# Mutating a minibinder against a flavodoxin family protein

Target, a flavodoxin family protein from Methanomicrobiaceae: MNVLIIYAHPYPASFNAAMKDRAVDVLAQGGHEVKVSDLYAMKFKATLDLDDFPDPCNRSFFSLPNEMMAGYARGKLAPDVLAEIAKVKWAHLLLFQFPIWWSSAPAMLKGWIDRVFVQGFVVDLPNGRVYADGLLAGKKAMISATMGSATELYTEDGPHGDLNLHLKNLWHGTFEFCGMEVVPSFYVFNAGEMEEFQVEAELDRWEEYLRSVL

Starting binder, a 92-residue minibinder: SSSSSSDEDLLSALRRRRASGDGGAALAEAERLLLKLIYLDENYGPNSSSKARRFMSAAAREAPARLMERLMERLRRLLGDDEHLAAFLRSR

Co-folded model of the target and the binder:
């Protein structure tokens, strides 16, 4: 299986980095091929803008969906976007590794989605190619997220509400909308407060989970 | 985090043996495995009161169970017929 890890954390010595590294090792040991988009190390541009369309098809009236579709069809998107699209085409599984910041994904990860998940590549709205008919049908997606806050904040009755519902914009509104099958999310809570043996236990649990779902 | 009486009994026994210079690397490994096992059981075990378990799918719950079984087997190999280990395993 071809696995693309989209990894978003600013610090190479972080727990998220350790999870990404353990995933690379486990997947390789299981005979999978792995590519990593280390968004912070790449200094990946997180802001979708006009520079993403180097040869616009209509300079008098900018239509984002039309420029995405035309640019994708013609291979005329920003070079870093085209490189990421090639990785997504290669992949059978997209594994998103990130910390929960403000009950959501980091801006860097959202920006990758905004710039890479272009119309005509992931969905075709004019022709109703969404959900079961989405253009990424046959691929899988998985969220692996970490938190520095206690689990009770994200229970249904907690002050933040149900964590799985918070992330529904990603697993349902984005991944399933594009036609991908969602693998159940993996969570680590209190990631900034763990002793060494707890870190090792969580990485071992992560390893076991990956083996069970792939 | 809190642990059961059998957890604390086994951990204390291992620490006393290590402090006396007994057993070397095997006892160090046993203590590491025990700490990981207690942590995993408290957070992800079938009787856990931890709310983290609430977010786990059925498949996700099997991963820590299999891991804990392997850790318990490794403890048996390292400690053999230890009376505190026997009590600990019965509590599981």
């Amino acid at each position: 299986m071809n696995v693309l890890i989209i990894y978003a954390h600013p610090y190479p010595a972080s727990f998220n980095a350790a999870m990404k590294d353990r995933a690379v090792d486990v997947l390789a040991q299981g005979g999978h091929e792995v590519k990593v988009s280390d968004l912070y190390a790449m200094k990946f541009k997180a802001t979708l803008d006009l520079d993403d369309f180097p040869d616009p098809c209509n300079r008098s009236f900018f239509s984002l969906p039309n420029e995405m579709m035309a640019g994708y069809a013609r291979g005329k998107l920003a070079p870093d976007v085209l490189a990421e699209i090639a990785k997504v085409k290669w992949a059978h599984l997209l594994l998103f590794q990130f910390p929960i910041w403000w009950s959501s994904a980091p801006a860097m990860l959202k920006g990758w989605i905004d710039r890479v998940f272009v119309q005509g590549f992931v969905v075709d709205l004019p022709n109703g190619r969404v959900y079961a008919d989405g253009l990424l049908a046959g691929k899988k997606a998985m969220i692996s997220a970490t938190m520095g806050s206690a689990t009770e904040l994200y229970t249904e009755d907690g002050p933040h509400g149900d964590l799985n519902l918070h992330l529904k914009n990603l697993w349902h509104g984005t991944f399933e909308f594009c036609g991908m099958e969602v693998v159940p999310s993996f969570y680590v809570f209190n990631a900034g407060e763990m002793e060494e043996f707890q870190v090792e236990a969580e990485l071992d649990r992560w390893e076991e989970y990956l083996r069970s779902v792939l | 985090s809190s642990s059961s009486s059998s957890d604390e009994d086994l951990l204390s026994a291992l620490r006393r043996r290590r402090a006396s210079g007994d057993g070397g690397a095997a006892l160090a490994e046993a203590e590491r495995l025990l700490l990981k096992l207690i942590y995993l059981d408290e957070n992800y075990g079938p009787n856990s009161s931890s709310k983290a378990r609430r977010f786990m799918s059925a498949a996700a719950r099997e991963a820590p169970a299999r891991l804990m079984e392997r850790l318990m087997e490794r403890l048996r190999r390292l400690l053999g017929d230890d009376e505190h280990l026997a009590a600990f395993l019965r509590s599981r």

The site has two parts. A target helix running through Phe197, Ala201, Arg205, Glu208 and Tyr209 meets the binder's second and fourth helices. Beside it, a largely nonpolar patch formed by the target's Tyr154, Leu163, Tyr187 and Phe189 receives the binder's third helix.

All structures here are computed, so every effect on binding is a prediction rather than a measurement. Each design is made from, and compared with, the best one so far, called the parent sequence. Mutations are always in the binder.

## p.Lys51Pro and p.Phe55Tyr

Against the parent sequence, the design with p.Lys51Pro and p.Phe55Tyr wins on predicted affinity. Both positions are in the third helix. Pro51 touches the target's Thr151, Glu152 and Thr155, as lysine did. Tyr55 keeps phenylalanine's place in the nonpolar patch, reaches Asn164 and adds hydrogen bonds to the backbone of Tyr154 and Leu163. Its hydroxyl plausibly anchors the ring, although proline may also contribute. Both mutations are carried forward.

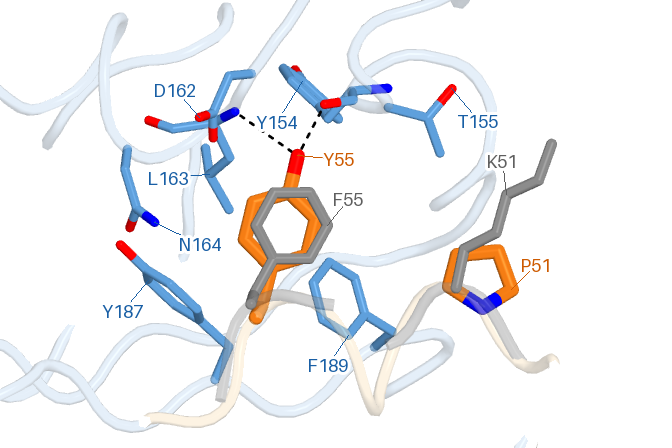
p.Phe55Tyr and p.Lys51Pro near the target's Tyr154, Thr155, Leu163 and Phe189, with old side chains gray, new ones orange and target residues blue. In every panel, a dashed line is a polar contact in that particular model; the text counts only contacts that most of the models share.

## p.Ala59Ile and p.Ala60Val

It would seem that p.Ala59Ile and p.Ala60Val leave predicted affinity lower. In the fourth helix, Ile59 grazes the target's Tyr209, Ser212 and Val213, where alanine made no lasting contact. Val60 still rests on Tyr209. The binder's Ser57 loses Pro184, and its Tyr55 stops packing against Tyr154. The branched side chains, which suit helices less well than alanine, may shift the fit. Neither is kept.

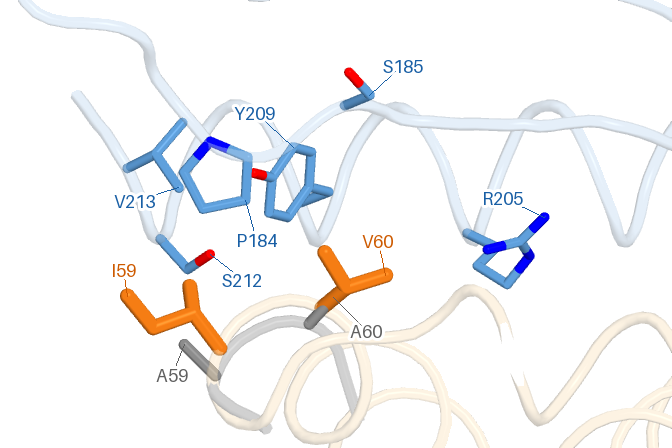
p.Ala60Val and p.Ala59Ile beside the target's Pro184, Tyr209, Ser212 and Val213.

## p.Leu40Thr and p.Arg70Tyr

Owing to p.Leu40Thr and p.Arg70Tyr, the modelled complex weakens greatly. Leu40, in the second helix, covers the target's Ala201 and Arg205, whereas the shorter threonine only brushes Ala201. In the fourth helix, Tyr70 gives up arginine's salt bridge to Glu208 and finds no stable partner. Either loss could matter, and the parent sequence stands.

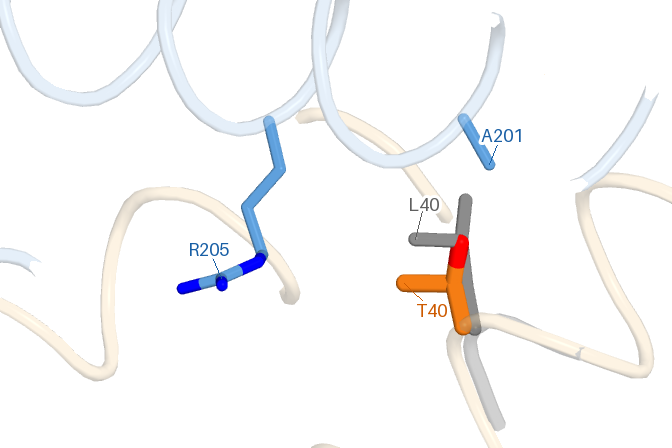
p.Leu40Thr opposite the target's Ala201 and Arg205.

## p.Tyr39Lys and p.Leu67Glu

Computationally, the binder carrying p.Tyr39Lys and p.Leu67Glu binds far less favorably than the parent sequence. It cannot be placed reliably, so its contacts are unknown. In the parent, Tyr39 lies across the target's Gln198, Ala201 and Glu202 and hydrogen-bonds to Glu202, while Leu67 meets Asp204 and Arg205. Losing the ring, or bringing a negative charge near Asp204, could be costly. Both mutations are dropped.

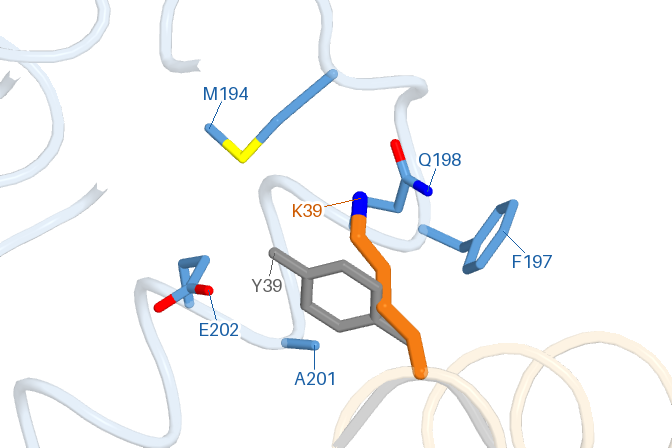
p.Tyr39Lys, overlaid on the parent's pose, near the target's Gln198, Ala201 and Glu202.

## p.Leu40Tyr and p.Ala60Leu

Against the parent sequence, the p.Leu40Tyr and p.Ala60Leu design loses on predicted affinity. Tyr40 gains a hydrogen bond to the backbone of the target's Ala201 but gives up leucine's contact with Arg205. Leu60 keeps Tyr209 and reaches Phe186, while the binder's Lys36 loses Phe197. The added bulk may fit poorly despite the new contacts, and it is not retained.

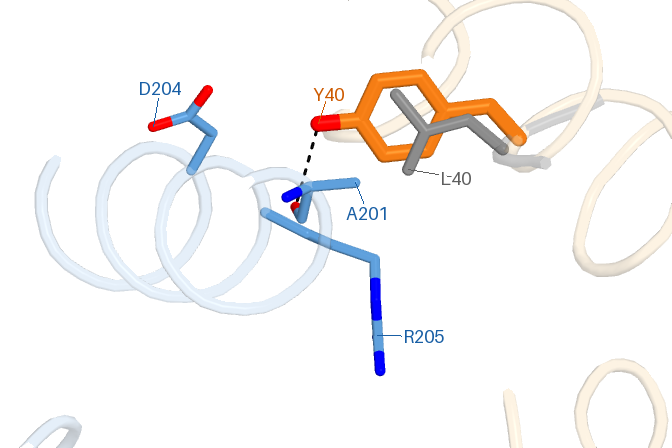
p.Leu40Tyr beside the target's Ala201, Asp204 and Arg205.

## p.Asp7Asn and p.Pro64His

It would seem that p.Asp7Asn and p.Pro64His leave predicted affinity much lower. No dependable binding arrangement emerges. The parent's Asp7, in the first helix, has no regular target partner, but Pro64, in the fourth, sits against the target's Arg205. Histidine may be too large there, though an indirect effect of Asn7 remains possible. The parent sequence is unchanged.

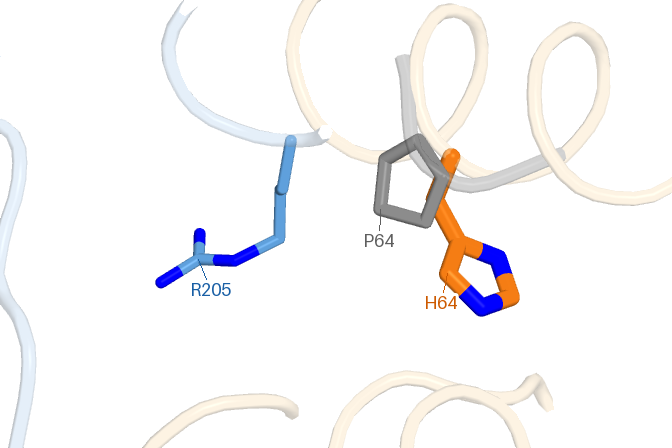
p.Pro64His, superimposed on the parent's pose, next to the target's Arg205.

## p.Tyr44Arg and p.Tyr55His

Owing to p.Tyr44Arg and p.Tyr55His, the predicted complex weakens sharply. The binder's position becomes uncertain. The parent's Tyr44, in the second helix, both leans on and hydrogen-bonds to the target's Glu202 and Arg205, and an arginine there might repel Arg205. His55 is smaller and more polar than tyrosine, probably a poorer match for the nonpolar patch. Both tyrosines stay.

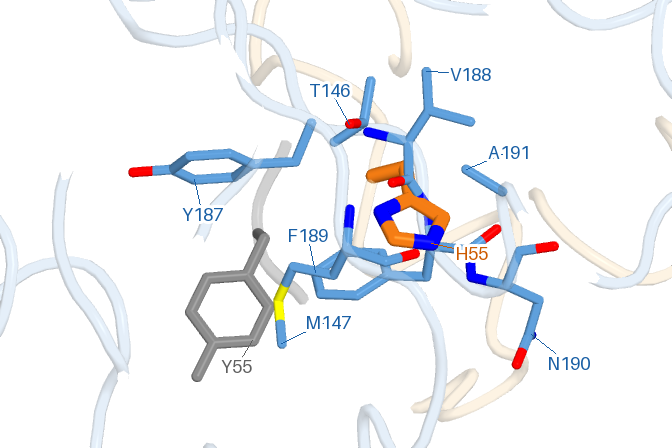
p.Tyr55His, overlaid on the parent's pose, near the target's Tyr187, Val188 and Phe189.

## p.Leu35Ile and p.Tyr39Asn

Computationally, the binder carrying p.Leu35Ile and p.Tyr39Asn binds much less favorably than the parent sequence. Its placement is too uncertain to read contacts from. The parent's Leu35 lies against the target's Phe197, one helical turn from Tyr39. Isoleucine changes that shape, and asparagine probably cannot span the surface tyrosine covers from Gln198 to Glu202. The pair is discarded.

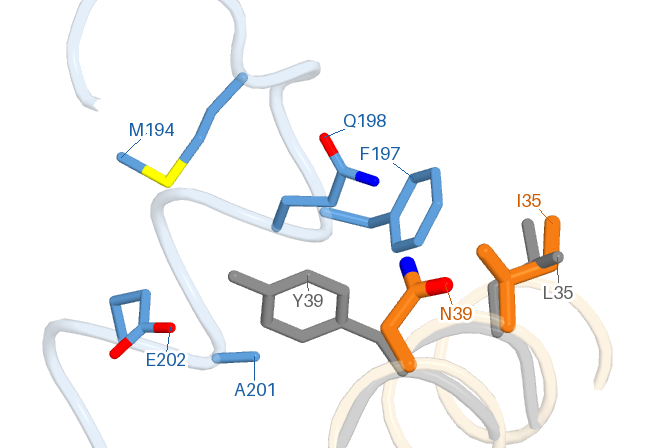
p.Tyr39Asn and p.Leu35Ile, laid over the parent's pose, facing the target's Phe197, Gln198 and Glu202.

## p.Leu35Ala and p.Pro64Arg

Against the parent sequence, the p.Leu35Ala and p.Pro64Arg design loses heavily on predicted affinity. It yields no trustworthy complex. Alanine removes most of the side chain that met the target's Phe197, and arginine puts a long, positive group where proline touched Arg205. Either is a plausible cause, and neither is carried forward.

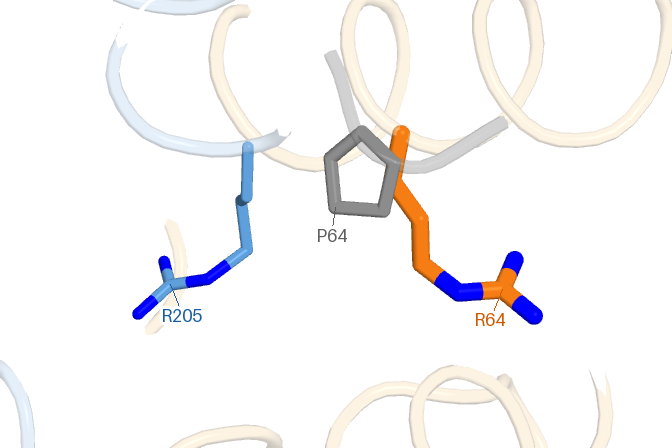
p.Pro64Arg, superimposed on the parent's pose, beside the target's Arg205.

## p.Leu35Ile and p.Tyr44His

It would seem that p.Leu35Ile and p.Tyr44His leave predicted affinity far lower. Yet Ile35 still meets the target's Phe197, and His44 reproduces tyrosine's packing and hydrogen bonds with Glu202 and Arg205. Phe197 merely trades the binder's Lys36 for its Tyr39. These contacts do not explain so large a drop. The parent sequence remains.

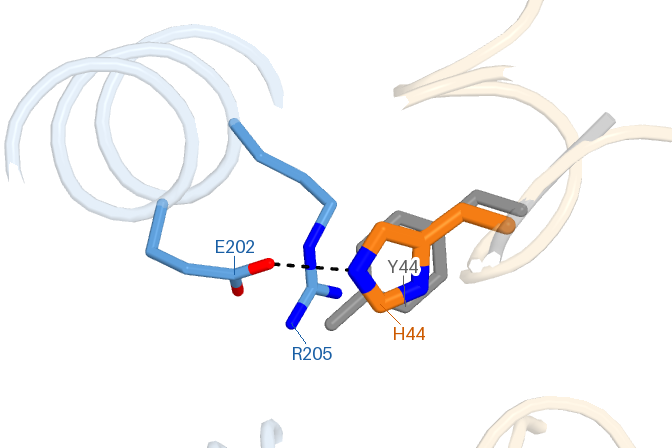
p.Tyr44His with the target's Glu202 and Arg205.

## p.Leu35Gln and p.Arg66Ser

Owing to p.Leu35Gln and p.Arg66Ser, the modelled complex weakens. Gln35 stays against the target's Phe197 but offers that ring a polar group in place of leucine's hydrocarbon. Ser66, in the fourth helix, only skims Glu208, with which arginine formed a salt bridge. A new hydrogen bond from the binder's Tyr55 to Asp162 apparently does not compensate, and the mutations are set aside.

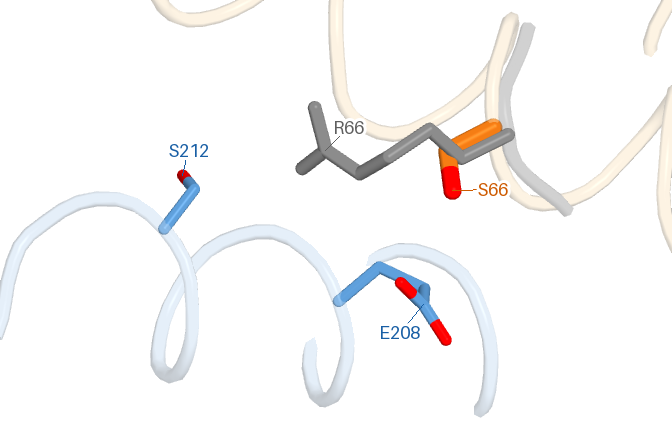
p.Arg66Ser near the target's Glu208 and Ser212.

## p.Lys36Met and p.Arg66Ile

Computationally, the binder carrying p.Lys36Met and p.Arg66Ile binds comparably to the parent sequence. Met36, in the second helix, keeps lysine's packing against the target's Phe197, Glu200 and Ala201 without its salt bridge to Asp204. Ile66 hardly reaches Glu208. These salt bridges therefore look dispensable, which points tentatively to Gln35 as the trouble in the previous design. With no gain, the parent sequence is kept.

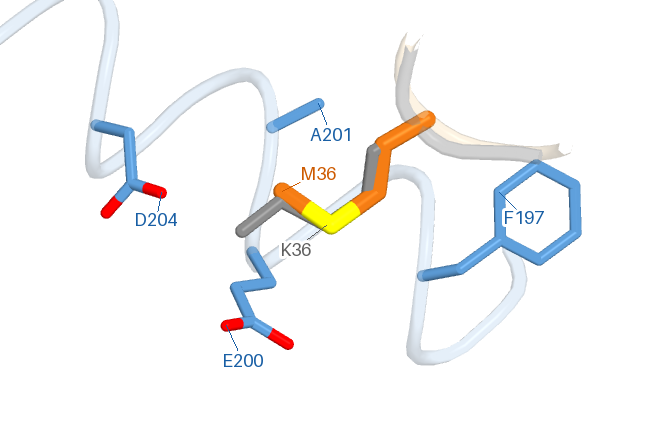
p.Lys36Met among the target's Phe197, Glu200, Ala201 and Asp204.

## p.Arg54Ala and p.Pro64Asn

Against the parent sequence, the p.Arg54Ala and p.Pro64Asn design wins on predicted affinity. Ala54, in the third helix, loses arginine's faint contact with the target's Thr155. Asn64 touches Arg205 more lightly than proline did, and the binder's Leu67 gains Glu208. The contacts explain little. Removing proline may relax the fourth helix without the bulk of histidine or arginine, but Ala54 could equally be responsible. This design becomes the parent sequence.

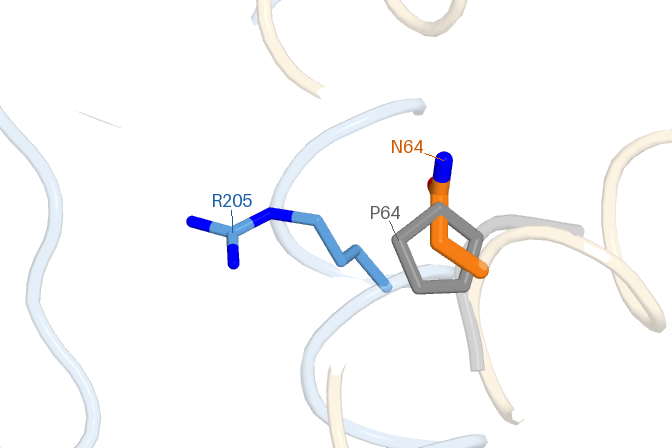
p.Pro64Asn next to the target's Arg205.

## p.Tyr44Pro and p.Pro51Phe

It would seem that p.Tyr44Pro and p.Pro51Phe leave predicted affinity much lower. Pro44 replaces tyrosine's contacts with the target's Glu202 and Arg205 with just a backbone hydrogen bond to Arg205. Phe51 meets Thr151 and Thr155 as proline did, but the binder's Ala52 loses Phe189, and Tyr55 loses its hydrogen bond to Leu163. Both parts of the interface appear disturbed, and neither mutation is kept.

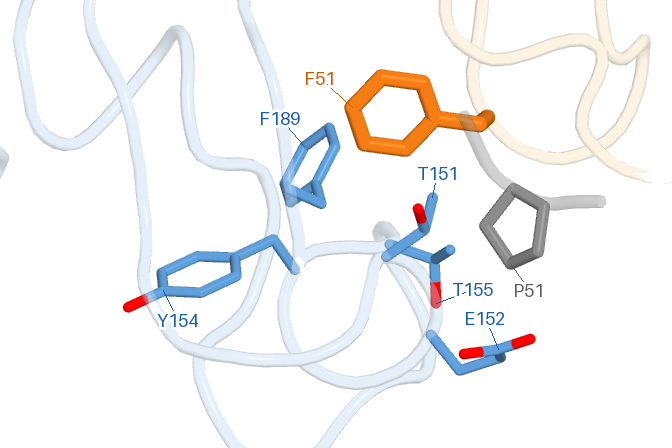
p.Pro51Phe near the target's Thr151, Tyr154, Thr155 and Phe189.

## p.Ala63Arg and p.Arg70Asn

Owing to p.Ala63Arg and p.Arg70Asn, the predicted complex weakens greatly. In the fourth helix, Arg63 adds a salt bridge and a contact with the target's Ser212 to alanine's simple contact with Glu208. Asn70 loses arginine's bridge to that same glutamate, and the binder's Leu67 parts from it too. Pairing with Glu208 from position 63 may be no substitute for doing so from position 70. The parent sequence stands.

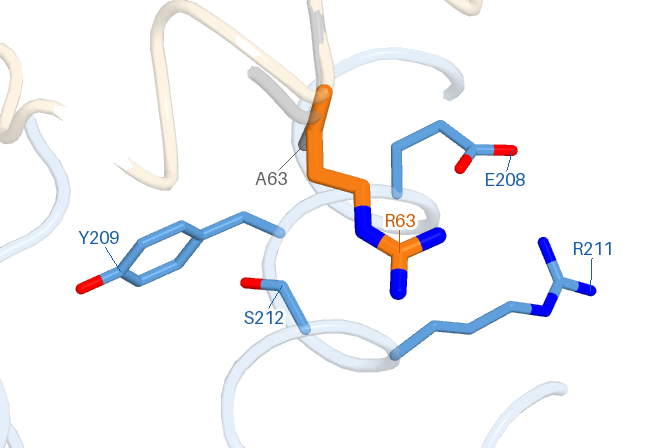
p.Ala63Arg beside the target's Glu208, Tyr209 and Ser212.

## p.Leu27Met and p.Ser57Asn

Computationally, the binder carrying p.Leu27Met and p.Ser57Asn binds about as well as the parent sequence. Position 27, in the second helix, makes no lasting target contact with either residue. Asn57, in a loop, rests on the target's Pro184 as serine did. The binder's Tyr55 stops packing against Tyr154, at no evident cost. These conservative mutations seem tolerated but are not adopted.

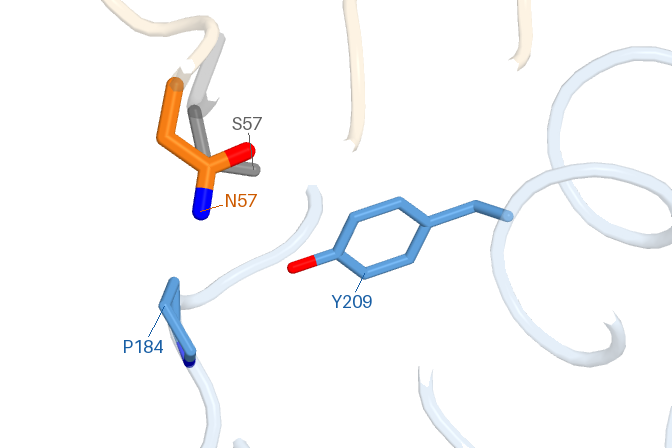
p.Ser57Asn near the target's Pro184 and Tyr209.

## The final design

The best design carries p.Lys51Pro, p.Arg54Ala, p.Phe55Tyr and p.Pro64Asn. Its interface is modelled with confidence, and it is predicted to bind far better than the starting binder.

Final binder: SSSSSSDEDLLSALRRRRASGDGGAALAEAERLLLKLIYLDENYGPNSSSPARAYMSAAAREANARLMERLMERLRRLLGDDEHLAAFLRSR

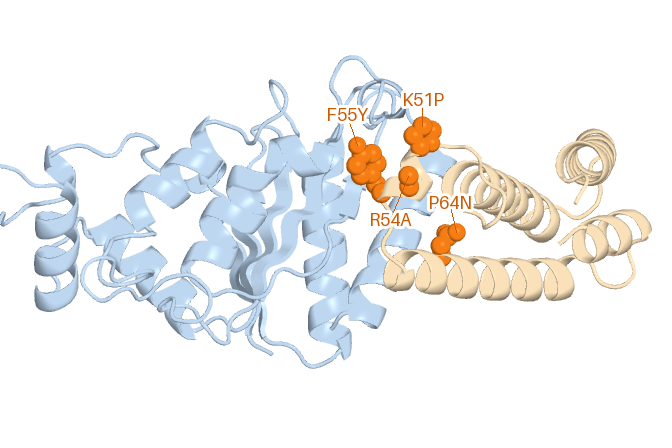
The whole final complex, with the target pale blue, the binder pale orange and side chains that differ from the start as orange spheres.

## What this target wants

Because the mutations come in pairs, preferences at single positions are inferences. In the nonpolar patch, the predictions favor tyrosine at binder position 55, with its ring against the target's Tyr187 and Phe189 and hydrogen bonds to the target backbone, supported by compact Pro51 and Ala52.

Along the target helix, they favor leucines at binder positions 35, 40 and 67, covering Phe197, Ala201 and the stretch from Asp204 to Glu208. They also favor tyrosines at 39 and 44, which combine broad packing with hydrogen bonds to Glu202 and, for Tyr44, Arg205. Arg70 seems the most useful charged partner for Glu208, whereas the charges at 36 and 66 look optional.

The predictions favor alanine at binder positions 59, 60 and 63, and asparagine at 64 together with alanine at 54. They argue against crowding the fourth helix, replacing the interface tyrosines or leucines, or giving up Arg70.